Designing a nanobody against the Enterococcus protein UAS_00850

A threonine at the start of a helix, just past a loop bearing leucines and a tryptophan, marks the site considered here on the target, the UPF0223 protein UAS_00850 from Enterococcus. The binder is a nanobody (VHH). Every structure and binding outcome described below is computed rather than measured.

Target sequence: MQEYQYPLDLDWSTSEMVVVMKMWEVLEAANEEGVQVADFLQAYQKFKEVVPAIGEERRLGREFEKSSGYSLYHTVKAVKEQGTGRFKMGGETKKGRKK

Starting nanobody: QVQLVESGGGLVQAGGSLRLSCAVSGRTFDIMVMGWFRQAPGKEREFVAGIFVDLRTTYVADSAKGRFTISRDNAKNSVYLQMDSLKPEDTALYYCAALRKDPSASPVKPENYDYWGQGTQVTVSS

Modelled complex:
Amino acid sequence: MQEYQYPLDLDWSTSEMVVVMKMWEVLEAANEEGVQVADFLQAYQKFKEVVPAIGEERRLGREFEKSSGYSLYHTVKAVKEQGTGRFKMGGETKKGRKK
Amino acid sequence: QVQLVESGGGLVQAGGSLRLSCAVSGRTFDIMVMGWFRQAPGKEREFVAGIFVDLRTTYVADSAKGRFTISRDNAKNSVYLQMDSLKPEDTALYYCAALRKDPSASPVKPENYDYWGQGTQVTVSS
């Protein structure tokens, strides 16, 4: 498992940080073992309550992608397009995936 | 009552590495976050890194991103701070701290932490 730091804002409360950390966890799951679409979208909705401004969402997403390789934007888009069930980005087992 | 004992501090040249340890004992059932803080002379105590004990989630202050890693070993009841690529501005007294469950508390503010160690000195020479 590759260790990297989750993007967080120092002004957040513990509950806000937990919400945002859950977003990063489901984003990882969507790109690794898979995740239920409903669970992903629930985490994303709560994440948007903490980070309502799209500019800040994009900045945090780019920061996470720089360290993890996982795109918040592309993953959210793909999960929404699928709509239900269990989602895994790419649909194939990736070789050489960092962990 | 929770007791925290830091170790692993010392003198190191810039670019070097140190690993700090925090031995945790006592009644830990209501601890939400374990954190590392530091205080340089003349400055306020500042957040360095934290780990949510019920999650595998860690986070690091901007000044330490890419250089410091917090980790936890449940079997040894210990929390670690791996510090790489050390700089002279990292020189400080480093504290381990524990925050009890409080959803409204900011985990980066030292005034919210209930338990503190005595600190271990880290000195980085240029």

Residues are numbered sequentially along each chain, without an antibody numbering scheme. Each step makes substitutions in the template, meaning the best nanobody so far.

Step 1. What does F52V, in CDR2, do to the starting design?

Prediction: It is expected to impair binding, so F52 stays. Valine is smaller than phenylalanine, but neither design can be placed reliably on the target, so contacts cannot explain the result.

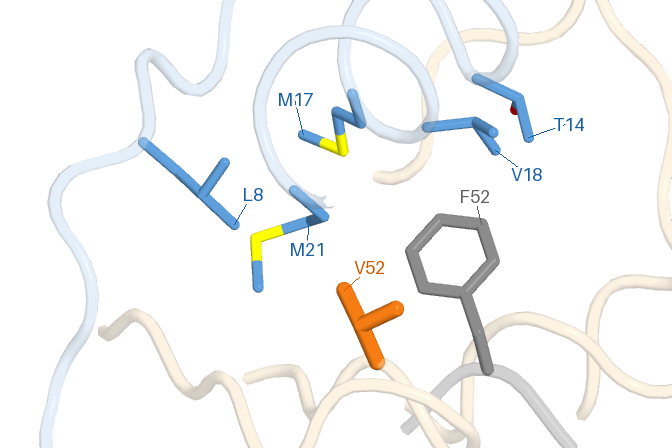
F52V is shown with target L8, T14, M17, V18 and M21, with the old side chain gray, the new one orange and target residues blue. Here and below, any dashes link polar atoms that lie close in one sampled model; the discussion ignores those that don't recur across predictions.

Step 2. What follows from Y59F, which removes a hydroxyl group in CDR2?

Prediction: The calculation favors it, and it enters the template. The nanobody now takes up a well-defined position, with F59 against target L8 and L10. These nonpolar loop residues probably suit a plain ring better than one carrying a polar hydroxyl.

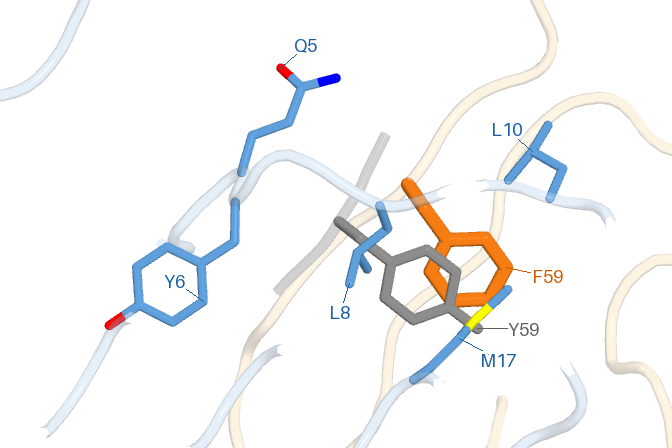
Y59F is shown with target Q5, Y6, L8, L10 and M17.

Step 3. How does F52H/L99F/D102F, spanning CDR2 and CDR3, fare?

Prediction: It is strongly disfavored and is dropped. In the template, F52 rests on target T14, M17 and M21, while binder L99 grazes T14 and the D102 backbone hydrogen bonds to it. The variant has no reliable placement. Polar histidine may suit the methionines poorly, although either new phenylalanine could also be responsible.

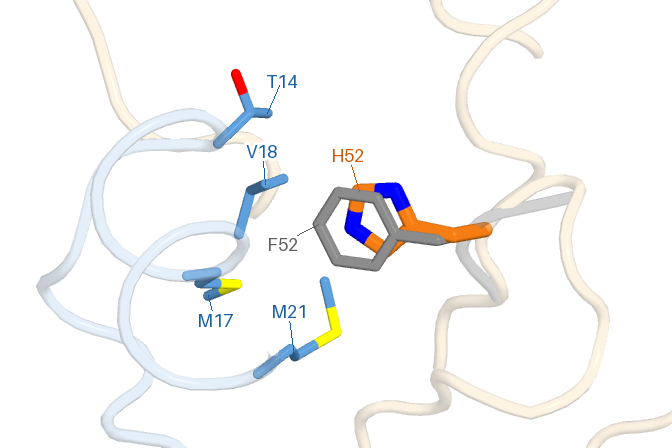
F52H is shown with target T14, M17, V18 and M21, with the variant laid onto the earlier pose.

Step 4. Does lengthening an acidic side chain in CDR3, with D102E, matter?

Prediction: The change is neutral, and D102 is retained. Both residues hydrogen bond to target T14 through their backbone, which plausibly makes the extra methylene unimportant.

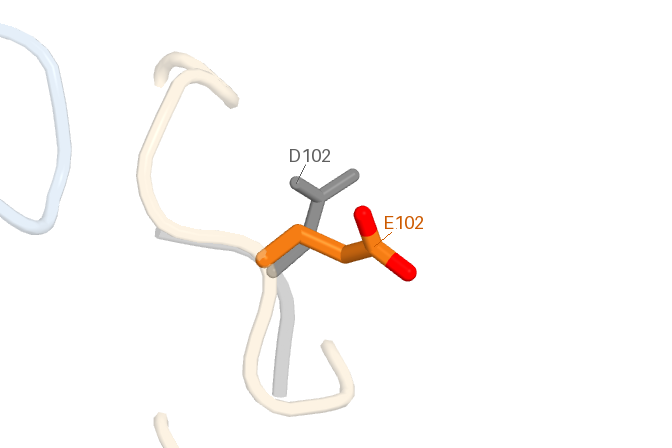
D102E is shown with no target residue close enough to draw.

Step 5. What happens when S104Y puts a ring into CDR3?

Prediction: The calculation has no real preference, so S104 stays. Serine and tyrosine alike only brush target S13 and T14, suggesting that the ring finds little to pack against. Elsewhere, binder R56 loses contact with target M1 at no evident cost.

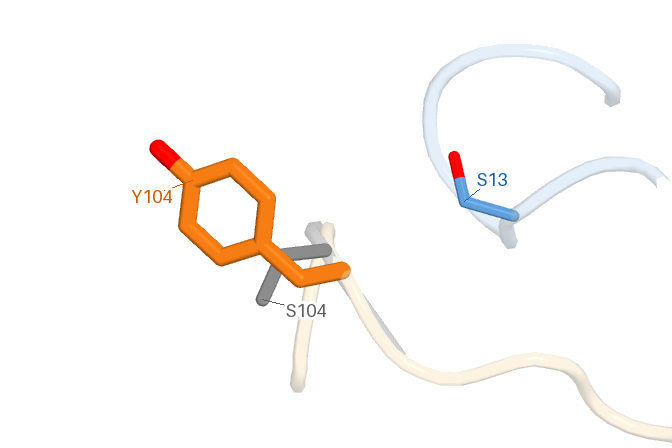
S104Y is shown beside target S13.

Step 6. What is the effect of F52I/T58S/A105Y, across CDR2 and CDR3?

Prediction: The set is expected to impair binding and is not kept. In the template, F52 covers the target helix, T58 touches target E3 and hydrogen bonds to the target Y4 backbone, and A105 shares a backbone hydrogen bond with target T14. The variant's position is uncertain, and no single substitution can be blamed.

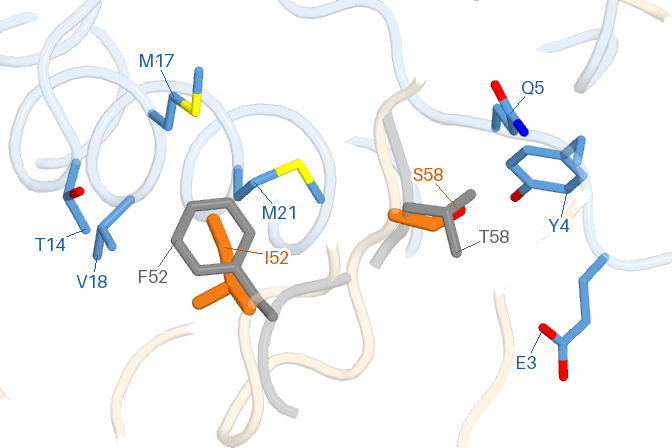
F52I and T58S are shown with target E3, Y4, Q5, T14, M17, V18 and M21.

Step 7. How does F52V behave now that F59 is present?

Prediction: It is strongly deleterious, and F52 remains. The ring lies across target T14, M17 and M21, whereas valine yields no dependable complex. This lone substitution suggests that being hydrophobic is not enough, and that the side chain must also be large enough to span the patch.

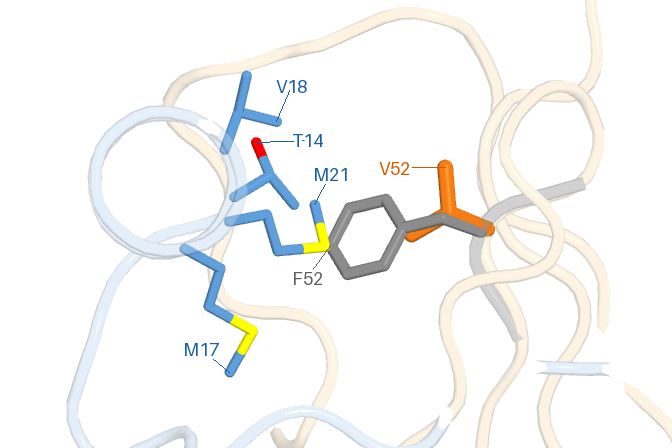
F52V is shown with target T14, M17, V18 and M21, with the variant laid onto the earlier pose.

Step 8. What comes of removing a CDR2 side chain with R56G?

Prediction: It is expected to improve binding and is carried forward. R56 touches target M1 and shares a backbone hydrogen bond with target Y4, while glycine makes no lasting contact. Nearby, binder T58 trades its contact with target E3 for a hydrogen bond to target Q5. Glycine's flexibility may let CDR2 settle more comfortably, though the contacts alone do not establish why it helps.

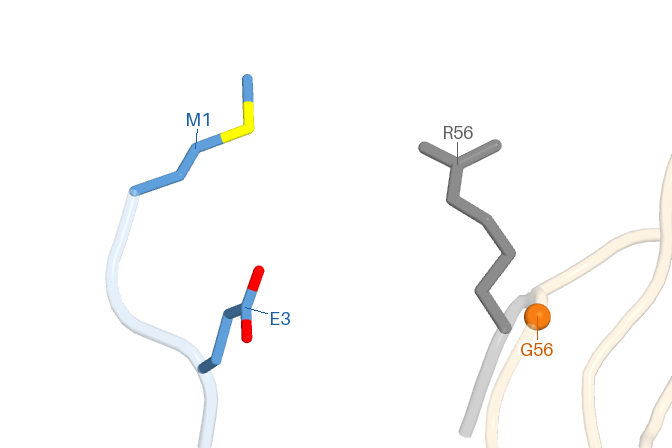
R56G is shown with target M1 and E3.

Step 9. How does the design respond to V33T/P103E/A105V, in CDR1 and CDR3?

Prediction: The calculation strongly disfavors it, leaving the template unchanged. V33 lightly touches target T14, the P103 backbone hydrogen bonds to target S13, T14 and S15, and the A105 backbone bonds to target T14. The variant has no convincing placement. The new side chains may disturb the loop shape behind these bonds, but their effects cannot be separated.

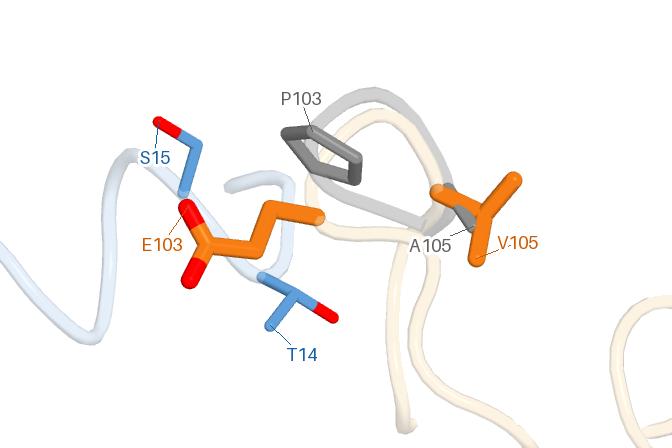
P103E and A105V are shown with target T14 and S15.

Step 10. What about F52W/F59A/P103E, in CDR2 and CDR3?

Prediction: This set is strongly deleterious and is discarded. It enlarges the ring lying on target T14, M17, V18 and M21, removes the ring on target L10, and replaces the proline at the start of the target helix. With all these contact points altered together, no trustworthy complex emerges and the cause remains open.

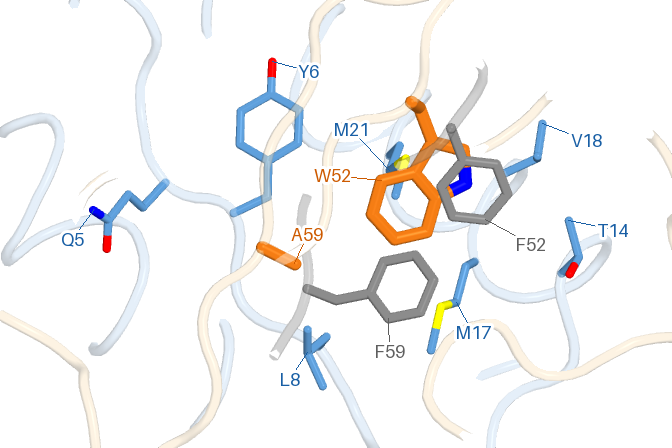
F52W and F59A are shown with target Q5, Y6, L8, T14, M17, V18 and M21.

Step 11. What does adding a hydroxyl through F52Y do?

Prediction: It is expected to impair binding severely, so F52 stays. Phenylalanine sits against target T14, M17, V18 and M21, but the tyrosine variant cannot be positioned with confidence. The hydroxyl may crowd this largely nonpolar patch, or shed water without gaining a good partner.

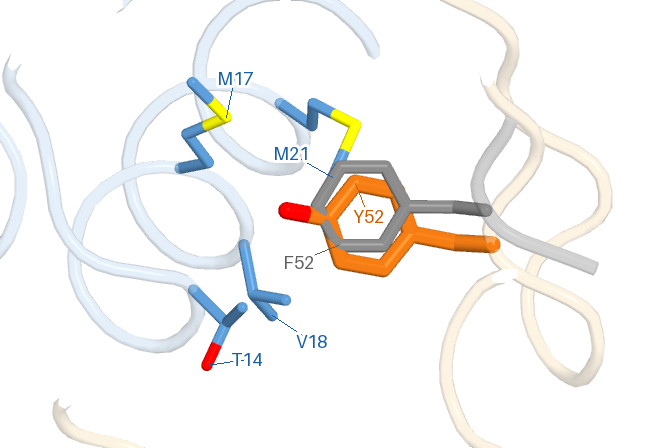
F52Y is shown with target T14, M17, V18 and M21.

Step 12. Where does L55R/L99Y/S106E, in CDR2 and CDR3, lead?

Prediction: It is heavily disfavored and is set aside. In the template, L55 leans on target M21, L99 grazes target T14, and S106 skims target L10, W12 and S13. The variant lacks a reliable placement. Putting charges beside nonpolar residues is one possible cause, and the bulkier tyrosine is another.

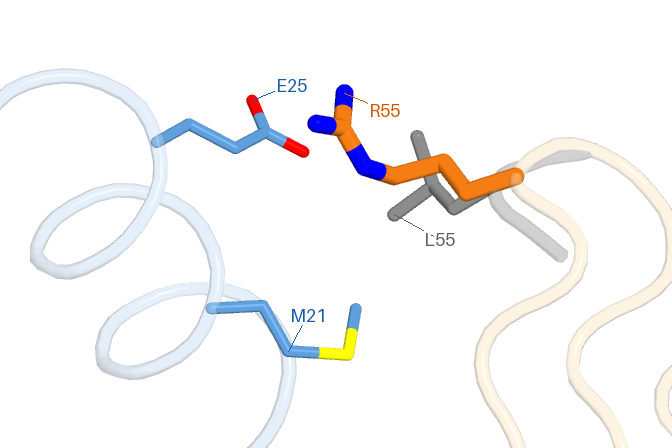
L55R is shown with target M21 and E25, with the variant laid onto the earlier pose.

Step 13. What if side chains in CDR2 and CDR3 grow, with F52W/S104T/V108I?

Prediction: The result is strongly deleterious, and the template stands. F52 covers the target helix, S104 brushes target S13 and T14, and V108 meets target L10. After substitution, the complex is poorly defined. Tryptophan also appears in step 10 and may be too bulky, but it is not tested alone.

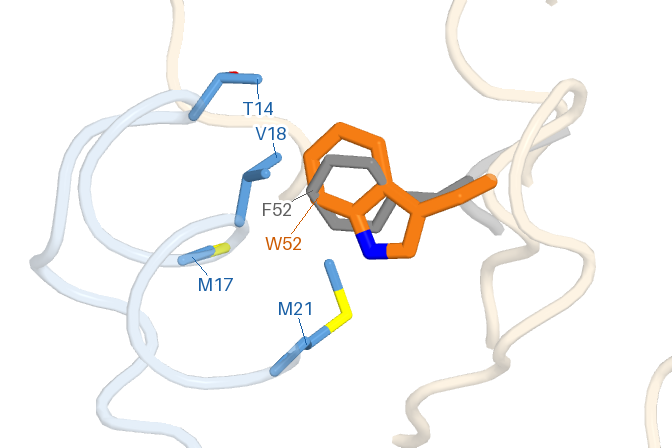
F52W is shown with target T14, M17, V18 and M21.

Step 14. How is F52I/T57D/P103F, in the same loops, judged?

Prediction: It is expected to impair binding greatly and is dropped. Besides replacing the F52 ring and the hydrogen-bonded P103, it puts a charge where T57 touches target Y6 and M21. No dependable arrangement results, and any of these substitutions could contribute.

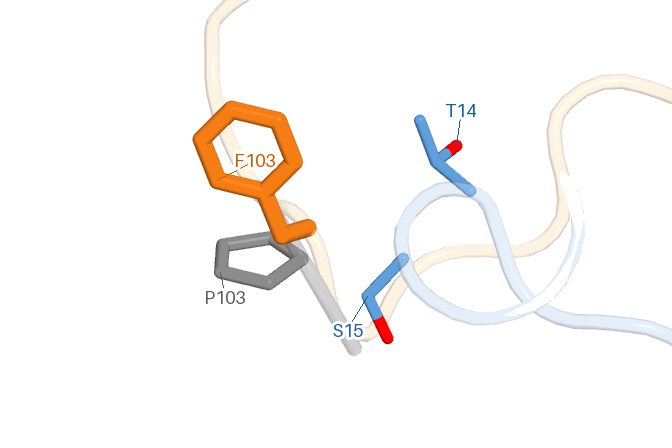
P103F is shown with target T14 and S15.

Step 15. What does M32Q/T58L/S106I, with a substitution in each CDR, bring?

Prediction: It is beneficial and becomes the template. Q32 rests on target T14, as methionine does. L58 gives up threonine's hydrogen bond to target Q5 and only grazes Q5 and L8. I106 packs against target W12 and S13, which serine merely skims, and binder F59 gains contact with target M17. Closer packing may explain the gain, though no substitution can take sole credit.

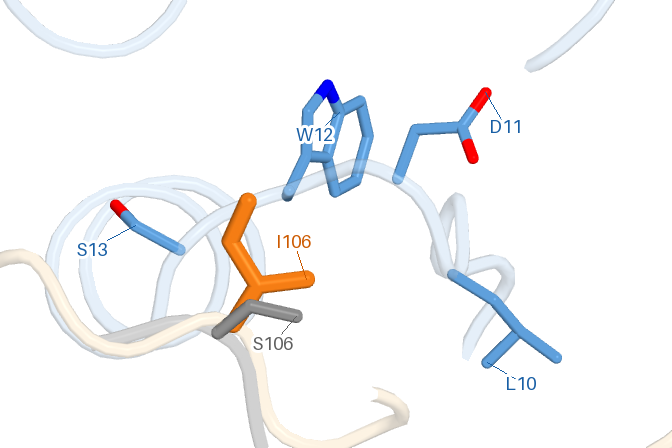
S106I is shown with target L10, D11, W12 and S13.

Step 16. What results from F52Y/P103G/I106K, in CDR2 and CDR3?

Prediction: The calculation strongly disfavors it, and it is not kept. Y52 retains phenylalanine's contacts, while the G103 backbone still bonds to target S13 and S15 but no longer to T14. K106 exchanges packing on target W12 and S13 for contact with target D11 and a hydrogen bond to its backbone. Binder Q32 gains a bond to target T14, and binder F59 loses target M17. Step 11 makes the hydroxyl a suspect, although lost packing and a looser loop may also matter.

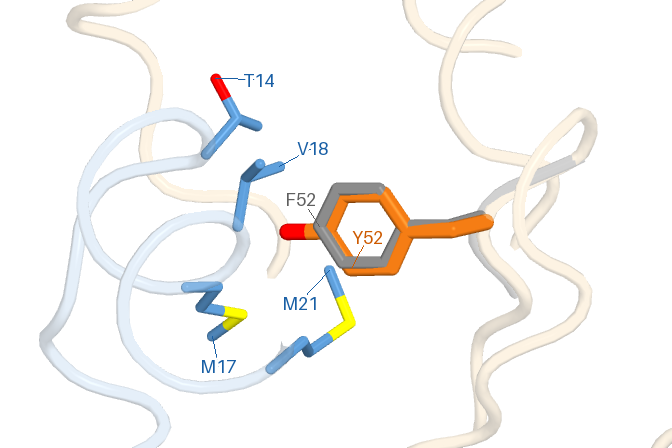
F52Y is shown with target T14, M17, V18 and M21.

Step 17. What does P103N do by itself in CDR3?

Prediction: It is roughly neutral, so P103 stays. Asparagine loses proline's backbone bonds to target S13, T14 and S15 and only brushes T14. Binder D102 loses its bond and I106 its packing. In apparent compensation, binder Q32 hydrogen bonds to target T14, and binder S104 to the side chain and backbone of target S15. Proline itself therefore seems dispensable when other bonds can form.

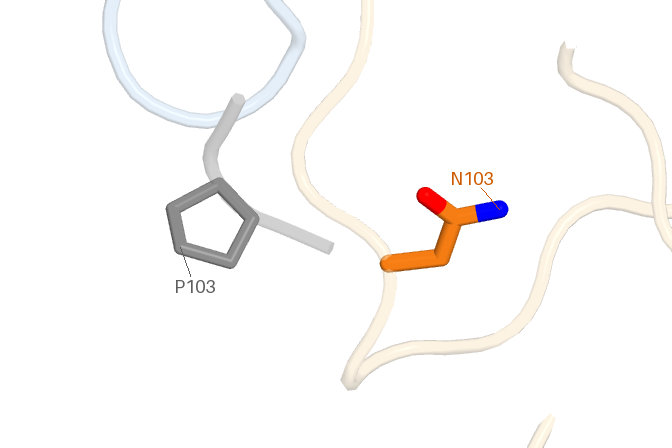
P103N is shown with the old binder laid onto the new pose and no target residue close enough to draw.

Step 18. How does F59K, which puts a charge in CDR2, turn out?

Prediction: It is strongly deleterious, and F59 is retained. Phenylalanine lies against target L10 and M17, whereas lysine holds no persistent contact and the nanobody sits differently. A flexible, charged side chain probably cannot replace the ring on this hydrophobic surface.

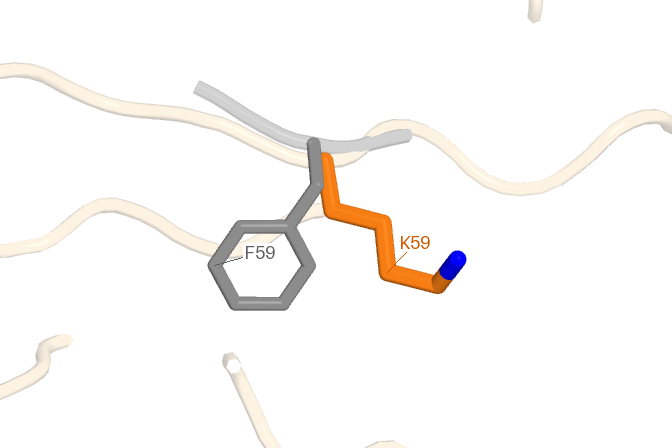
F59K is shown with the old binder laid onto the new pose and no target residue close enough to draw.

The best design overall comes from step 15 and carries M32Q/R56G/T58L/Y59F/S106I. The calculation favors it far above the start and models its interface with confidence.

Final nanobody: QVQLVESGGGLVQAGGSLRLSCAVSGRTFDIQVMGWFRQAPGKEREFVAGIFVDLGTLFVADSAKGRFTISRDNAKNSVYLQMDSLKPEDTALYYCAALRKDPSAIPVKPENYDYWGQGTQVTVSS

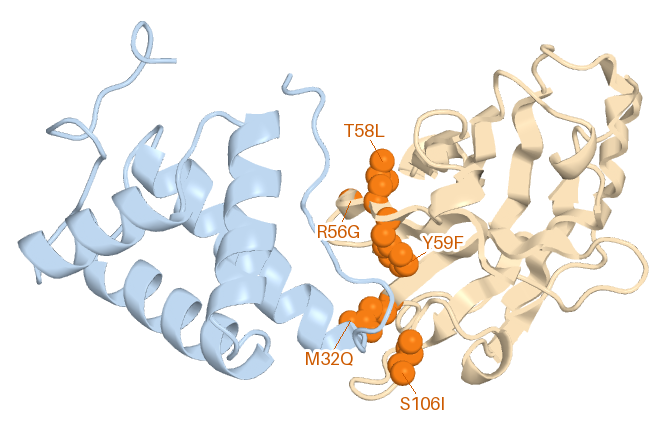
The whole final complex is shown with the target pale blue, the binder pale orange and the side chains that differ from the start as orange spheres.

For this target, the predictions favor hydrophobic cover over L10, M17 and M21. Phenylalanine is preferred at binder positions 52 and 59, supported by binder L55 and T57 on target M21, and by framework F47 and CDR3 V108 on target L10. Glycine is favored over arginine at binder position 56, while Q32, L58 and I106 are favored as a group.

The predictions also favor a CDR3 that hydrogen bonds to the target around S13, T14 and S15. The backbones of binder D102, P103 and A105 supply these bonds, with I106 and P107 packing alongside. Loop shape seems to matter more here than exact side chains, since D102E, P103N and S104Y are each tolerated. The clearest things to avoid are valine or tyrosine at binder position 52 and lysine or tyrosine at 59. Histidine, isoleucine and tryptophan at 52, and charges at 55, 57, 103 and 106, also deserve caution, although they are disfavored only in combinations that leave their own effects unknown.